# Editing an antibody around a target tryptophan

A tryptophan, with its broad, two-ringed side chain, sits on a helix of a peptidoglycan-binding protein from an unclassified Streptomyces. That protein is our target, and the binder is an antibody Fv. Every structure and outcome here comes from computation, not from measurement.

Target sequence: MLRQGDSGPAVVELQQRLAQLSLYRGRADGRYDGDVADAVRTFQSWTGVDSDPPGVYGAPTRRALESMTRQP

Starting design: VH: EVQLQQSGAELARPGASVKLSCKASGYTFTNSYIQWVKQRPGQGLEWIGAIYPGTGTARYIQNFKGKATLTADKSSSTAYMQLSSLASEDSAVYYCARTSISNIISGFDYWGQGTSVTVSS VL: DIVMTQSPASLSMAIGEKVTIRCITSTDIKWVLNWYQQKPGEPPKLLISEASKLQPGVPSRFSSSGYGTDFVFTIENMLSEDVADYYCLQDDDLPFTFGGGTKLEIK

Predicted structure:
Amino acid sequence: MLRQGDSGPAVVELQQRLAQLSLYRGRADGRYDGDVADAVRTFQSWTGVDSDPPGVYGAPTRRALESMTRQP
Amino acid sequence: EVQLQQSGAELARPGASVKLSCKASGYTFTNSYIQWVKQRPGQGLEWIGAIYPGTGTARYIQNFKGKATLTADKSSSTAYMQLSSLASEDSAVYYCARTSISNIISGFDYWGQGTSVTVSS
Amino acid sequence: DIVMTQSPASLSMAIGEKVTIRCITSTDIKWVLNWYQQKPGEPPKLLISEASKLQPGVPSRFSSSGYGTDFVFTIENMLSEDVADYYCLQDDDLPFTFGGGTKLEIK
Repeated sequence: MLRQGDSGPAVVELQQRLAQLSLYRGRADGRYDGDVADAVRTFQSWTGVDSDPPGVYGAPTRRALESMTRQP
Repeated sequence: EVQLQQSGAELARPGASVKLSCKASGYTFTNSYIQWVKQRPGQGLEWIGAIYPGTGTARYIQNFKGKATLTADKSSSTAYMQLSSLASEDSAVYYCARTSISNIISGFDYWGQGTSVTVSS
Repeated sequence: DIVMTQSPASLSMAIGEKVTIRCITSTDIKWVLNWYQQKPGEPPKLLISEASKLQPGVPSRFSSSGYGTDFVFTIENMLSEDVADYYCLQDDDLPFTFGGGTKLEIK
């Protein structure tokens, strides 16, 4: 589970996958900032993932994102 | 070339159901959402819902929950919308359109030609 | 639901004039706004995505700008083939919503 304030390689992968959908336009710097949280919220809205908090990247959101993107 | 080919016009009685089809070609079907849009004669555009064919997950505007059912068949690259309990206000042209999953906020870039549904007693 | 207020509802312009159509959103949608043209008997056609990104094959006399809640669509030098209905769409948040449309006619 990743959320605003987190950092590391898992956030880099998240950023790269969100970039494949053009939801994230920043650098894949491994920092889960407000832009990452907003991109995750938009993705959750589109896909109907409601079992994670808005803007929080849990297992349900990760499963949906990985089904729609290629591993970076 | 990307194409969305919709099924032919429907004439139905009140209370019946119709199933509209939207066949995609020229791209990998699971690389898009299929959107459905209603337009009554002389009226504007109204979003009904969308389906992602990769998982079969569908989303609807509240007014169409229970009215419309979206499905997709990956083997035939065809999306479907079933409209149930037809009434006169369901008489409209129904469009399918796609959104590429490579940029899901880029709008509906390709549209079908529309299917006219007429509900009359 | 995000309310899309599009103005004007109709507009009569002479050939060569500048057309301006406005779309105001009830919430901040950043740049996630699209513009469509619909000619009689045809499906809508995407002209501009992401507030300002002109689609391939769309003439450069079409443009748009905006961010947040205020968006403007422009046709420089109107031509007779530009007679159509025009719609804005937000696809930032469900349910997706269209503006009410603008009927563009020749004066």

Numbering runs sequentially along each chain. Binder residues carry VH or VL, and residues without a prefix belong to the target.

The tryptophan is W46. At the start, VH Y33, VH T99, VH I104, VL D91 and VL F96 surround it, while VL K30 forms a salt bridge with D38 and VL E50 forms another with R25. Each trial begins from the best design so far and is compared with it.

## VL D91I

What happens when an aspartate in CDR-L3 becomes a hydrophobic isoleucine? The edit is predicted to be tolerated, without gain, and is not kept. Both residues lie against W46 and hydrogen-bond to it through their backbone, so the charge appears dispensable for that contact.

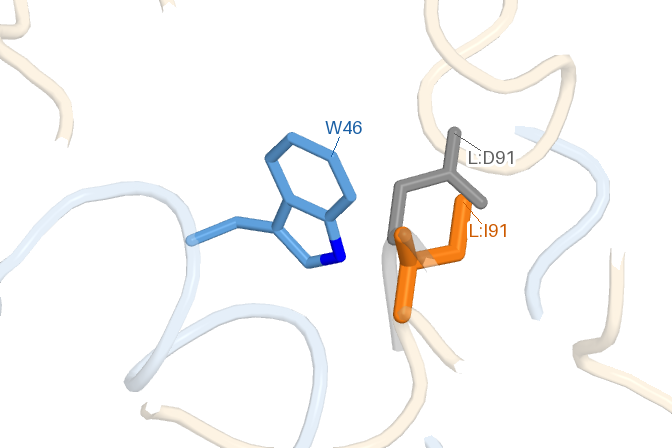
VL D91I beside W46, with the old side chain in gray, the new one in orange and the target in blue. Here and below, any dashes link polar atoms that lie close in one sampled model; some don't hold up in repeat predictions, and the text doesn't count them.

## VL D93E

Does it matter if another CDR-L3 aspartate grows by one carbon? The prediction comes out about level, and aspartate stays. Glutamate gives up a hydrogen bond to S45 and only grazes R41, which suggests that this bond contributes little here.

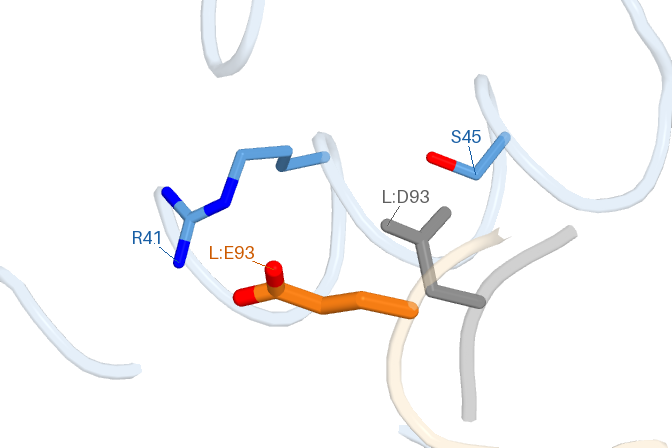
VL D93E with target residues R41 and S45.

## VH S102V

And valine for serine in CDR-H3? The modelled interface holds steady, so the edit is set aside. A backbone hydrogen bond to S22 gives way to faint contact with Q20 and L21. Other contacts come and go, including a new salt bridge from VH R59 to D50, and these changes may cancel out.

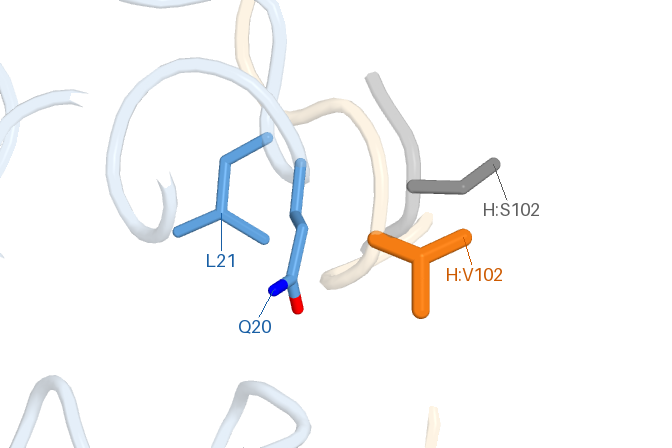
VH S102V near target residues Q20 and L21.

## VH I104L

How much does it matter which isomer, isoleucine or leucine, sits in CDR-H3? With leucine the modelled interface improves greatly, and the edit is carried forward.

Isoleucine rests against L23 and W46. Leucine keeps both contacts, reaches L21 as well, and forms a hydrogen bond between its own backbone and that of L21. Next door, VH I105 now settles onto L23 and W46. Isoleucine branches at its first side-chain carbon and leucine one carbon farther out, which plausibly lets the loop fit more closely against this hydrophobic patch.

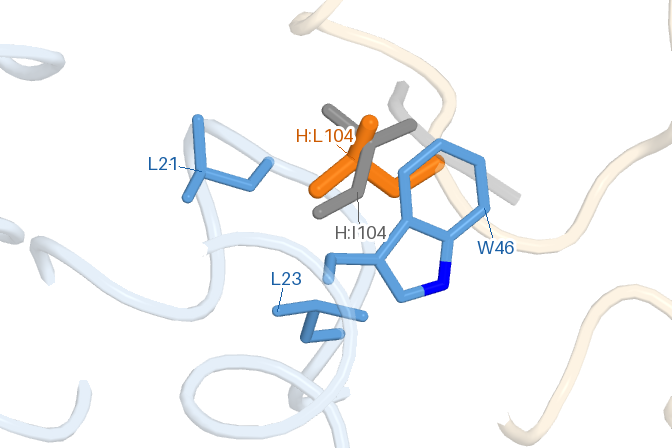
VH I104L with target residues L21, L23 and W46.

## VL F96Y

What does adding a hydroxyl to this CDR-L3 ring do? It is predicted to be severely damaging, and phenylalanine stays. The original ring lies against W46, whereas the tyrosine variant cannot be placed on the target with confidence. The hydroxyl may lack room or a polar partner, but there is no reliable structure to check.

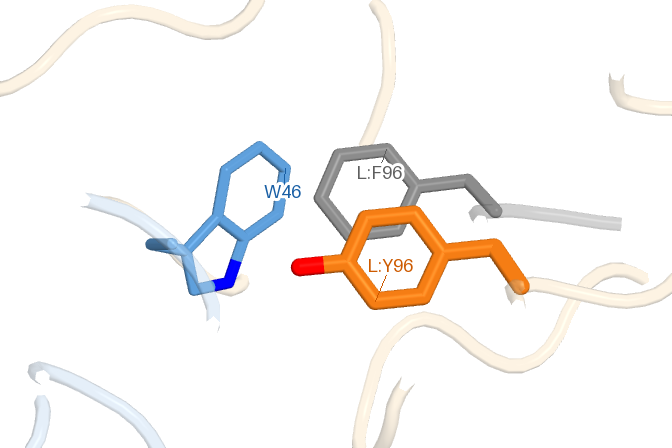
VL F96Y and the target's W46.

## VH Q35L / VL D93Q

Suppose a CDR-H1 glutamine becomes leucine while a CDR-L3 aspartate becomes glutamine: what follows? The pair comes out far behind in the prediction and is dropped.

VH L35 makes fuller contact with W46 than glutamine does. However, VL D93, which in the best design so far forms a salt bridge with R41 and a hydrogen bond to S45, gives way to a residue that merely brushes S45. The salt bridge from VL K30 to D38 also disappears. We cannot assign the loss to either edit alone.

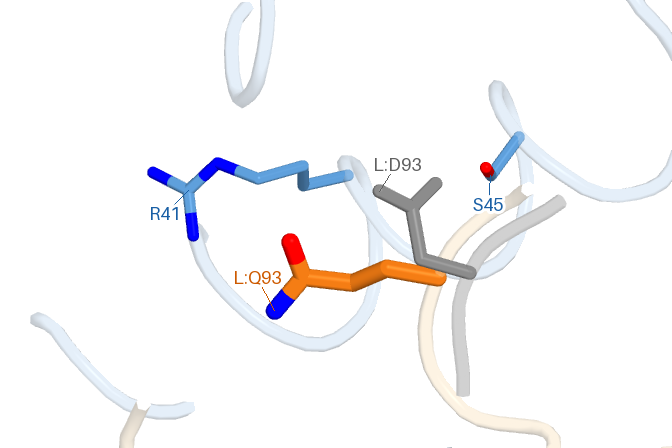
The VL D93Q edit with target residues R41 and S45.

## VH Y33W

How does a larger aromatic ring fare in CDR-H1? The modelled interface deteriorates sharply, so tyrosine remains. Tyrosine spans W46 and M68, while tryptophan meets W46 and T47, and VH I105 loses its hold on L23 and W46. The extra bulk probably disturbs the fit of neighbouring side chains.

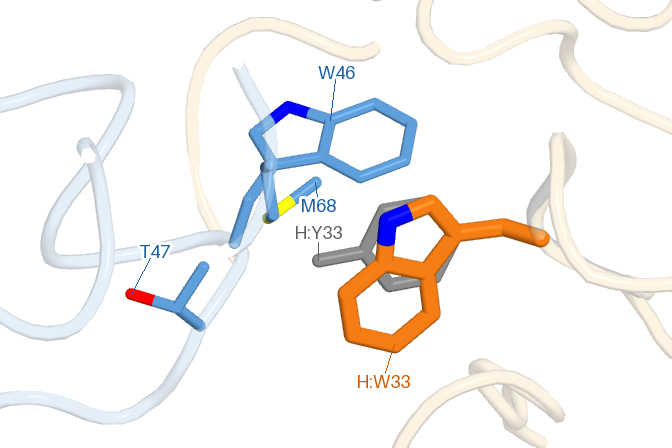
VH Y33W with target residues W46, T47 and M68.

## VL K30R/D91G

What about arginine for lysine in CDR-L1, together with glycine in CDR-L3? This pair is expected to hurt badly and is not kept.

Arginine hydrogen-bonds to T42 but loses lysine's salt bridge with D38, while remaining near the like charge of R41. Glycine preserves the backbone bond to W46 but has no side chain to lay against it. VH Y33 and VH Y52 also leave M68. Either edit, or both, could be responsible.

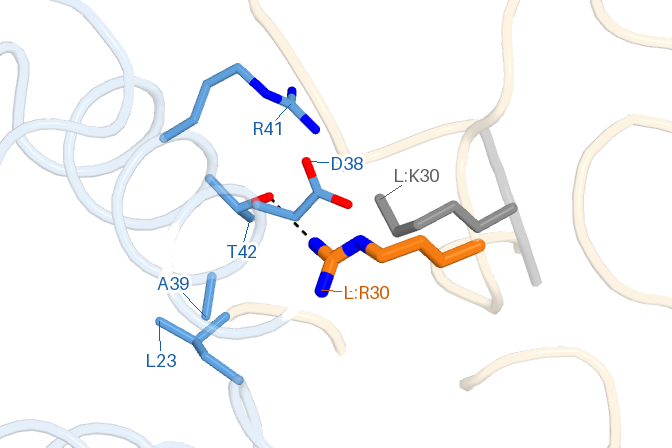
The VL K30R edit among target residues including D38, R41 and T42.

## VH S102E

What does a negative charge do at this CDR-H3 position? Glutamate comes out behind in the prediction, and serine stays. The backbone bond to S22 survives, and VH Y33 even gains a hydrogen bond to the backbone of W46. The contacts do not explain this result.

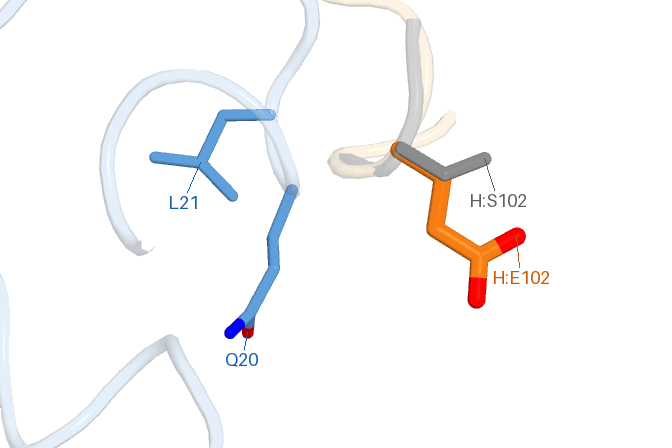
VH S102E near target residues Q20 and L21.

## VL D92L

How does leucine compare with the middle aspartate of the three in CDR-L3? It is predicted to be advantageous and joins the best design so far.

Aspartate forms a salt bridge with R41 and a hydrogen bond to T42. Leucine trades both for nonpolar contact with T42. Meanwhile VL K30 no longer sits close to R41, and it keeps its salt bridge with D38 despite looser packing. Relief of that repulsion may help. Aspartate also pays a price for shedding water, which its polar bonds may not repay here.

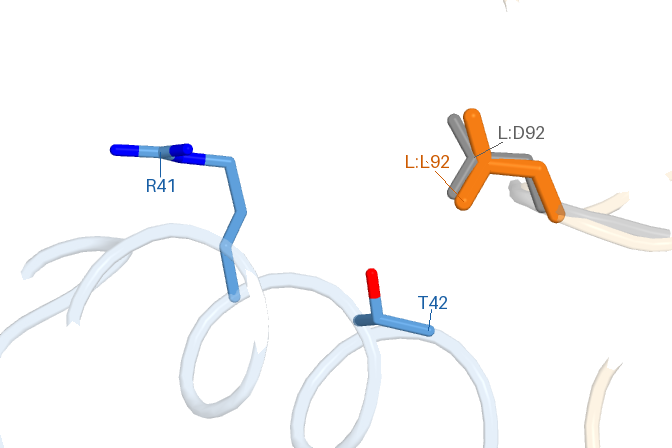
VL D92L with target residues R41 and T42.

## VH N103K

Does a long, positive lysine in place of this CDR-H3 asparagine change anything? The prediction is essentially unmoved, and asparagine is retained. Both residues only skim L21 and S22, so this side chain seems to have little part in the interface.

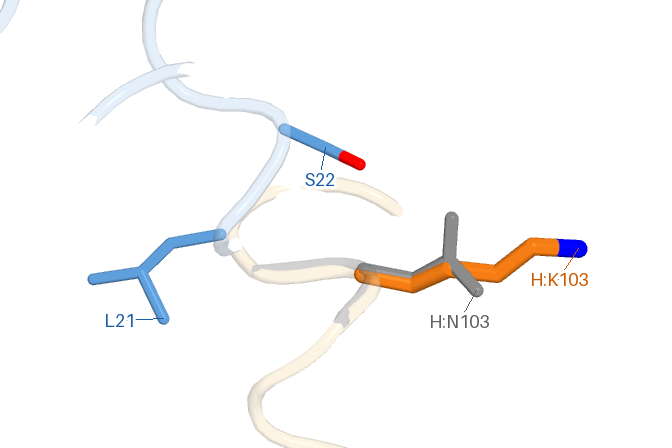
VH N103K beside target residues L21 and S22.

## VH Y33P

What if the CDR-H1 tyrosine becomes proline? The variant falls far behind in the prediction and is discarded. No dependable model of its complex emerges. Proline removes the aromatic ring that covers W46 and M68 and also constrains the backbone, and either effect could matter.

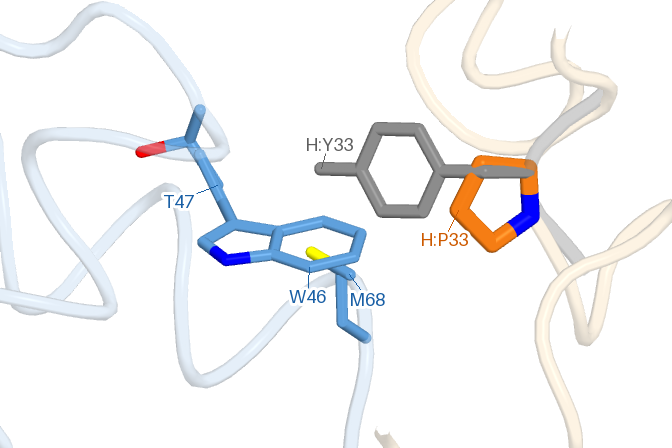
VH Y33P laid onto the earlier design's pose, with target residues W46, T47 and M68.

## VL W31F

Does ring size matter in CDR-L1? Phenylalanine is predicted to be tolerated, but brings no advantage and is not adopted. Like tryptophan, it lies against R25. Aromatic faces pair well with arginine's flat, charged group, and a single ring appears sufficient.

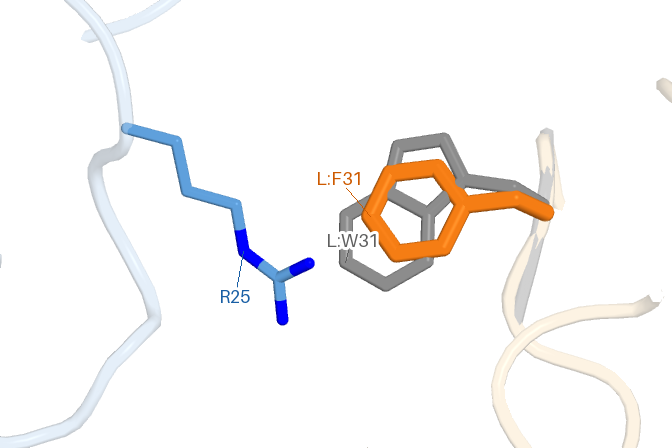
VL W31F beside the target's R25.

## VH T99V

What comes of exchanging a hydroxyl for a methyl group in CDR-H3? The modelled interface is much the same, so threonine stays. Threonine and valine have similar shapes and both touch W46, suggesting that shape counts for more than polarity here.

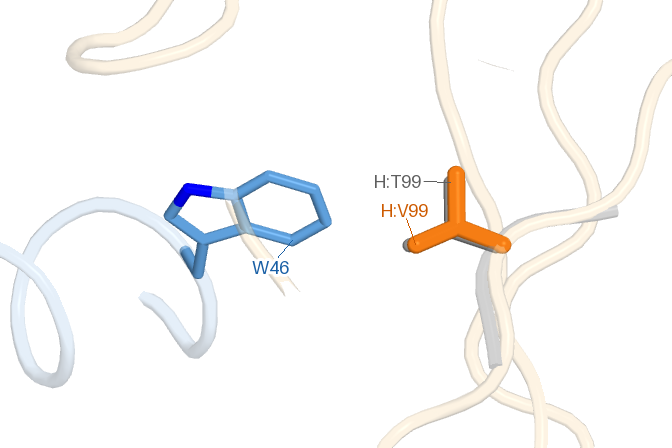
VH T99V beside the target's W46.

## VH N103G/L104V

And if two adjacent CDR-H3 residues shrink together? The pair is predicted to be highly damaging and is rejected.

Glycine, like asparagine, hardly meets the target. Valine still touches W46 but loses leucine's contacts with L21 and L23, including the backbone hydrogen bond. VH T99 and VL D91 also lose contact with W46. Valine branches early, as isoleucine does, which fits the earlier argument for leucine. Still, glycine could loosen the loop, and this trial cannot separate the two.

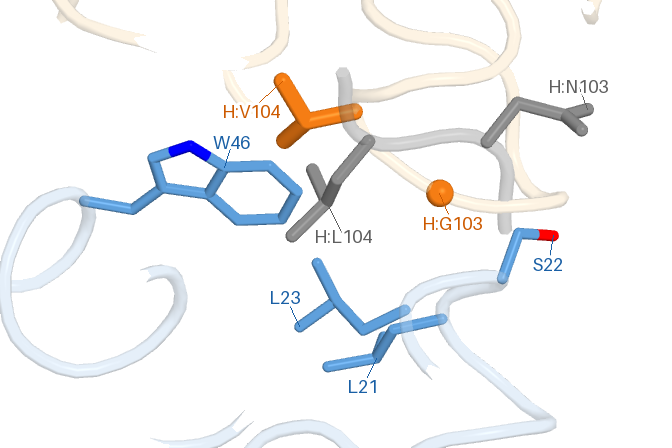
VH N103G/L104V with target residues L21, S22, L23 and W46.

## VL D93L/L94V

What happens when a CDR-L3 aspartate becomes leucine and the neighbouring leucine becomes valine? The pair comes out ahead in the prediction, and both edits are carried forward.

VL L93 gives up aspartate's hydrogen bond to S45 and only brushes R41, T42 and S45. VL V94 keeps the backbone bond to S45 and also nestles against that residue, while VL L92 gains a backbone bond to W46. The loop seems to sit more snugly along the helix, though neither edit can be credited alone.

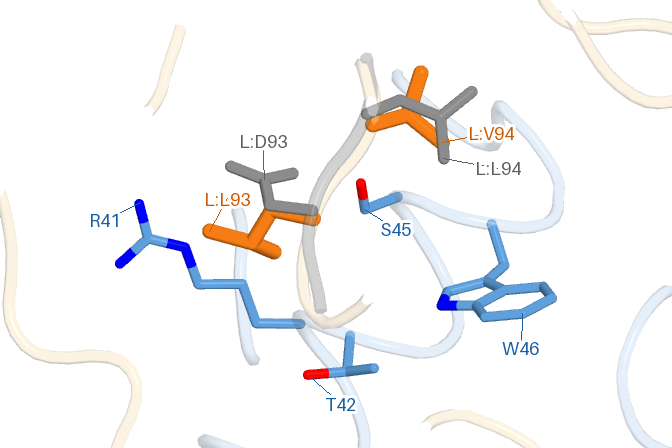
VL D93L/L94V with target residues R41, T42, S45 and W46.

## VH Y33L/T55Q

How does leucine in CDR-H1 fare alongside glutamine in CDR-H2? The modelled interface deteriorates severely, and neither edit is kept.

Leucine touches W46 and T47 but misses tyrosine's partner M68. Glutamine hydrogen-bonds to the backbone of P60, where threonine only grazes S67. The binder shifts, gaining CDR-H2 contacts but losing the CDR-H3 backbone bonds to L21 and S22. The result fits the other replacements of VH Y33, although glutamine may share the blame.

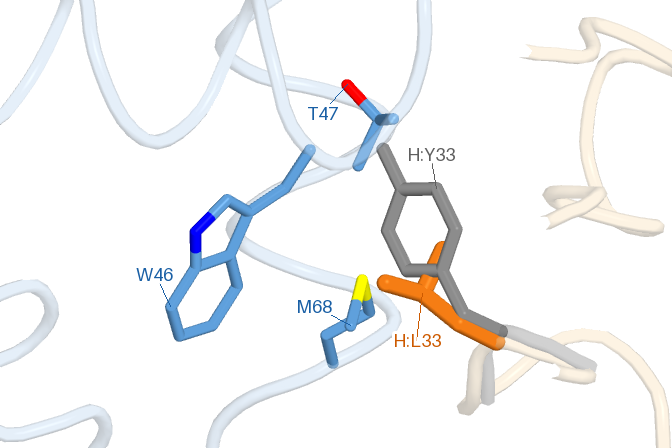
VH Y33L, with the old binder laid onto the new pose, near target residues W46, T47 and M68.

## VH S102R

What does a positive charge do in place of this CDR-H3 serine? Arginine comes out about even in the prediction and is not adopted. The bond to S22 persists, as it comes from the backbone. The position accepts valine and arginine but disfavors glutamate, so negative charge may matter more than size, though no contact shows why.

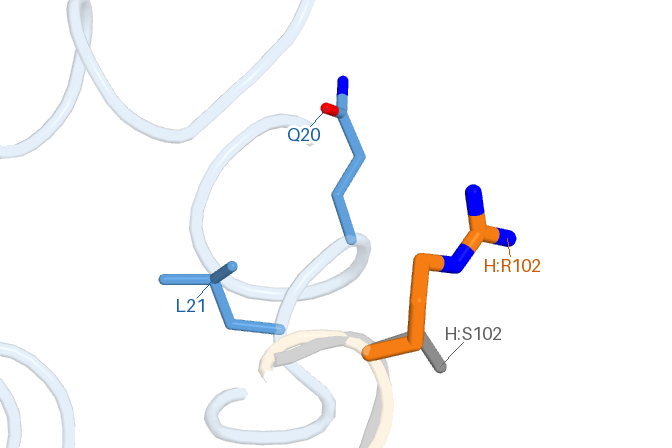
VH S102R near target residues Q20 and L21.

## The resulting design

The best design overall carries VH I104L and VL D92L/D93L/L94V. It comes out far ahead of the start in the prediction, and its interface is modelled with confidence.

Final design: VH: EVQLQQSGAELARPGASVKLSCKASGYTFTNSYIQWVKQRPGQGLEWIGAIYPGTGTARYIQNFKGKATLTADKSSSTAYMQLSSLASEDSAVYYCARTSISNLISGFDYWGQGTSVTVSS VL: DIVMTQSPASLSMAIGEKVTIRCITSTDIKWVLNWYQQKPGEPPKLLISEASKLQPGVPSRFSSSGYGTDFVFTIENMLSEDVADYYCLQDLLVPFTFGGGTKLEIK

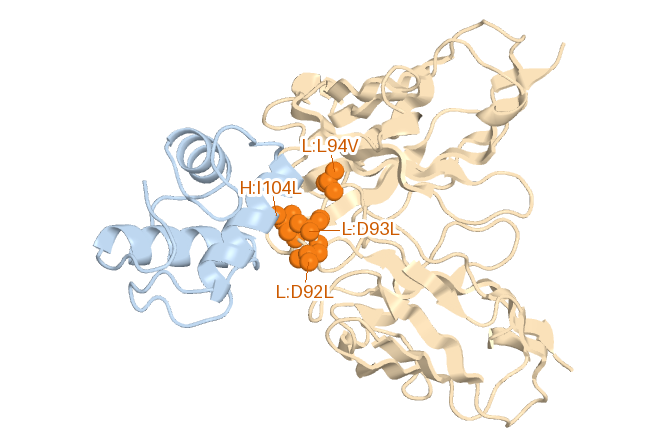
The whole final complex, with the target in pale blue, the binder in pale orange and the side chains that differ from the start as orange spheres.

## What does this target want from a binder?

The predictions favor a closely fitted, largely hydrophobic enclosure for W46. That means tyrosine at VH 33, which also reaches M68, phenylalanine at VL 96, and a small branched residue at VH 99. The clearest gain comes from leucine at VH 104, which covers L21, L23 and W46 with support from VH I105.

Along T42 and S45, they favor a less acidic CDR-L3, with leucine at VL 92 and the leucine and valine pair at VL 93 and 94, leaving the backbone to supply hydrogen bonds. The salt bridges from VL K30 to D38 and from VL E50 to R25 remain, though neither is tested alone. Either tryptophan or phenylalanine at VL 31 suits R25.

The predictions argue against replacing VH Y33, adding a hydroxyl to VL F96, putting glutamate at VH 102, or shrinking VH 103 and 104 together. Around W46, they favor attention to exact shape, since even a conservative edit can change the outcome greatly.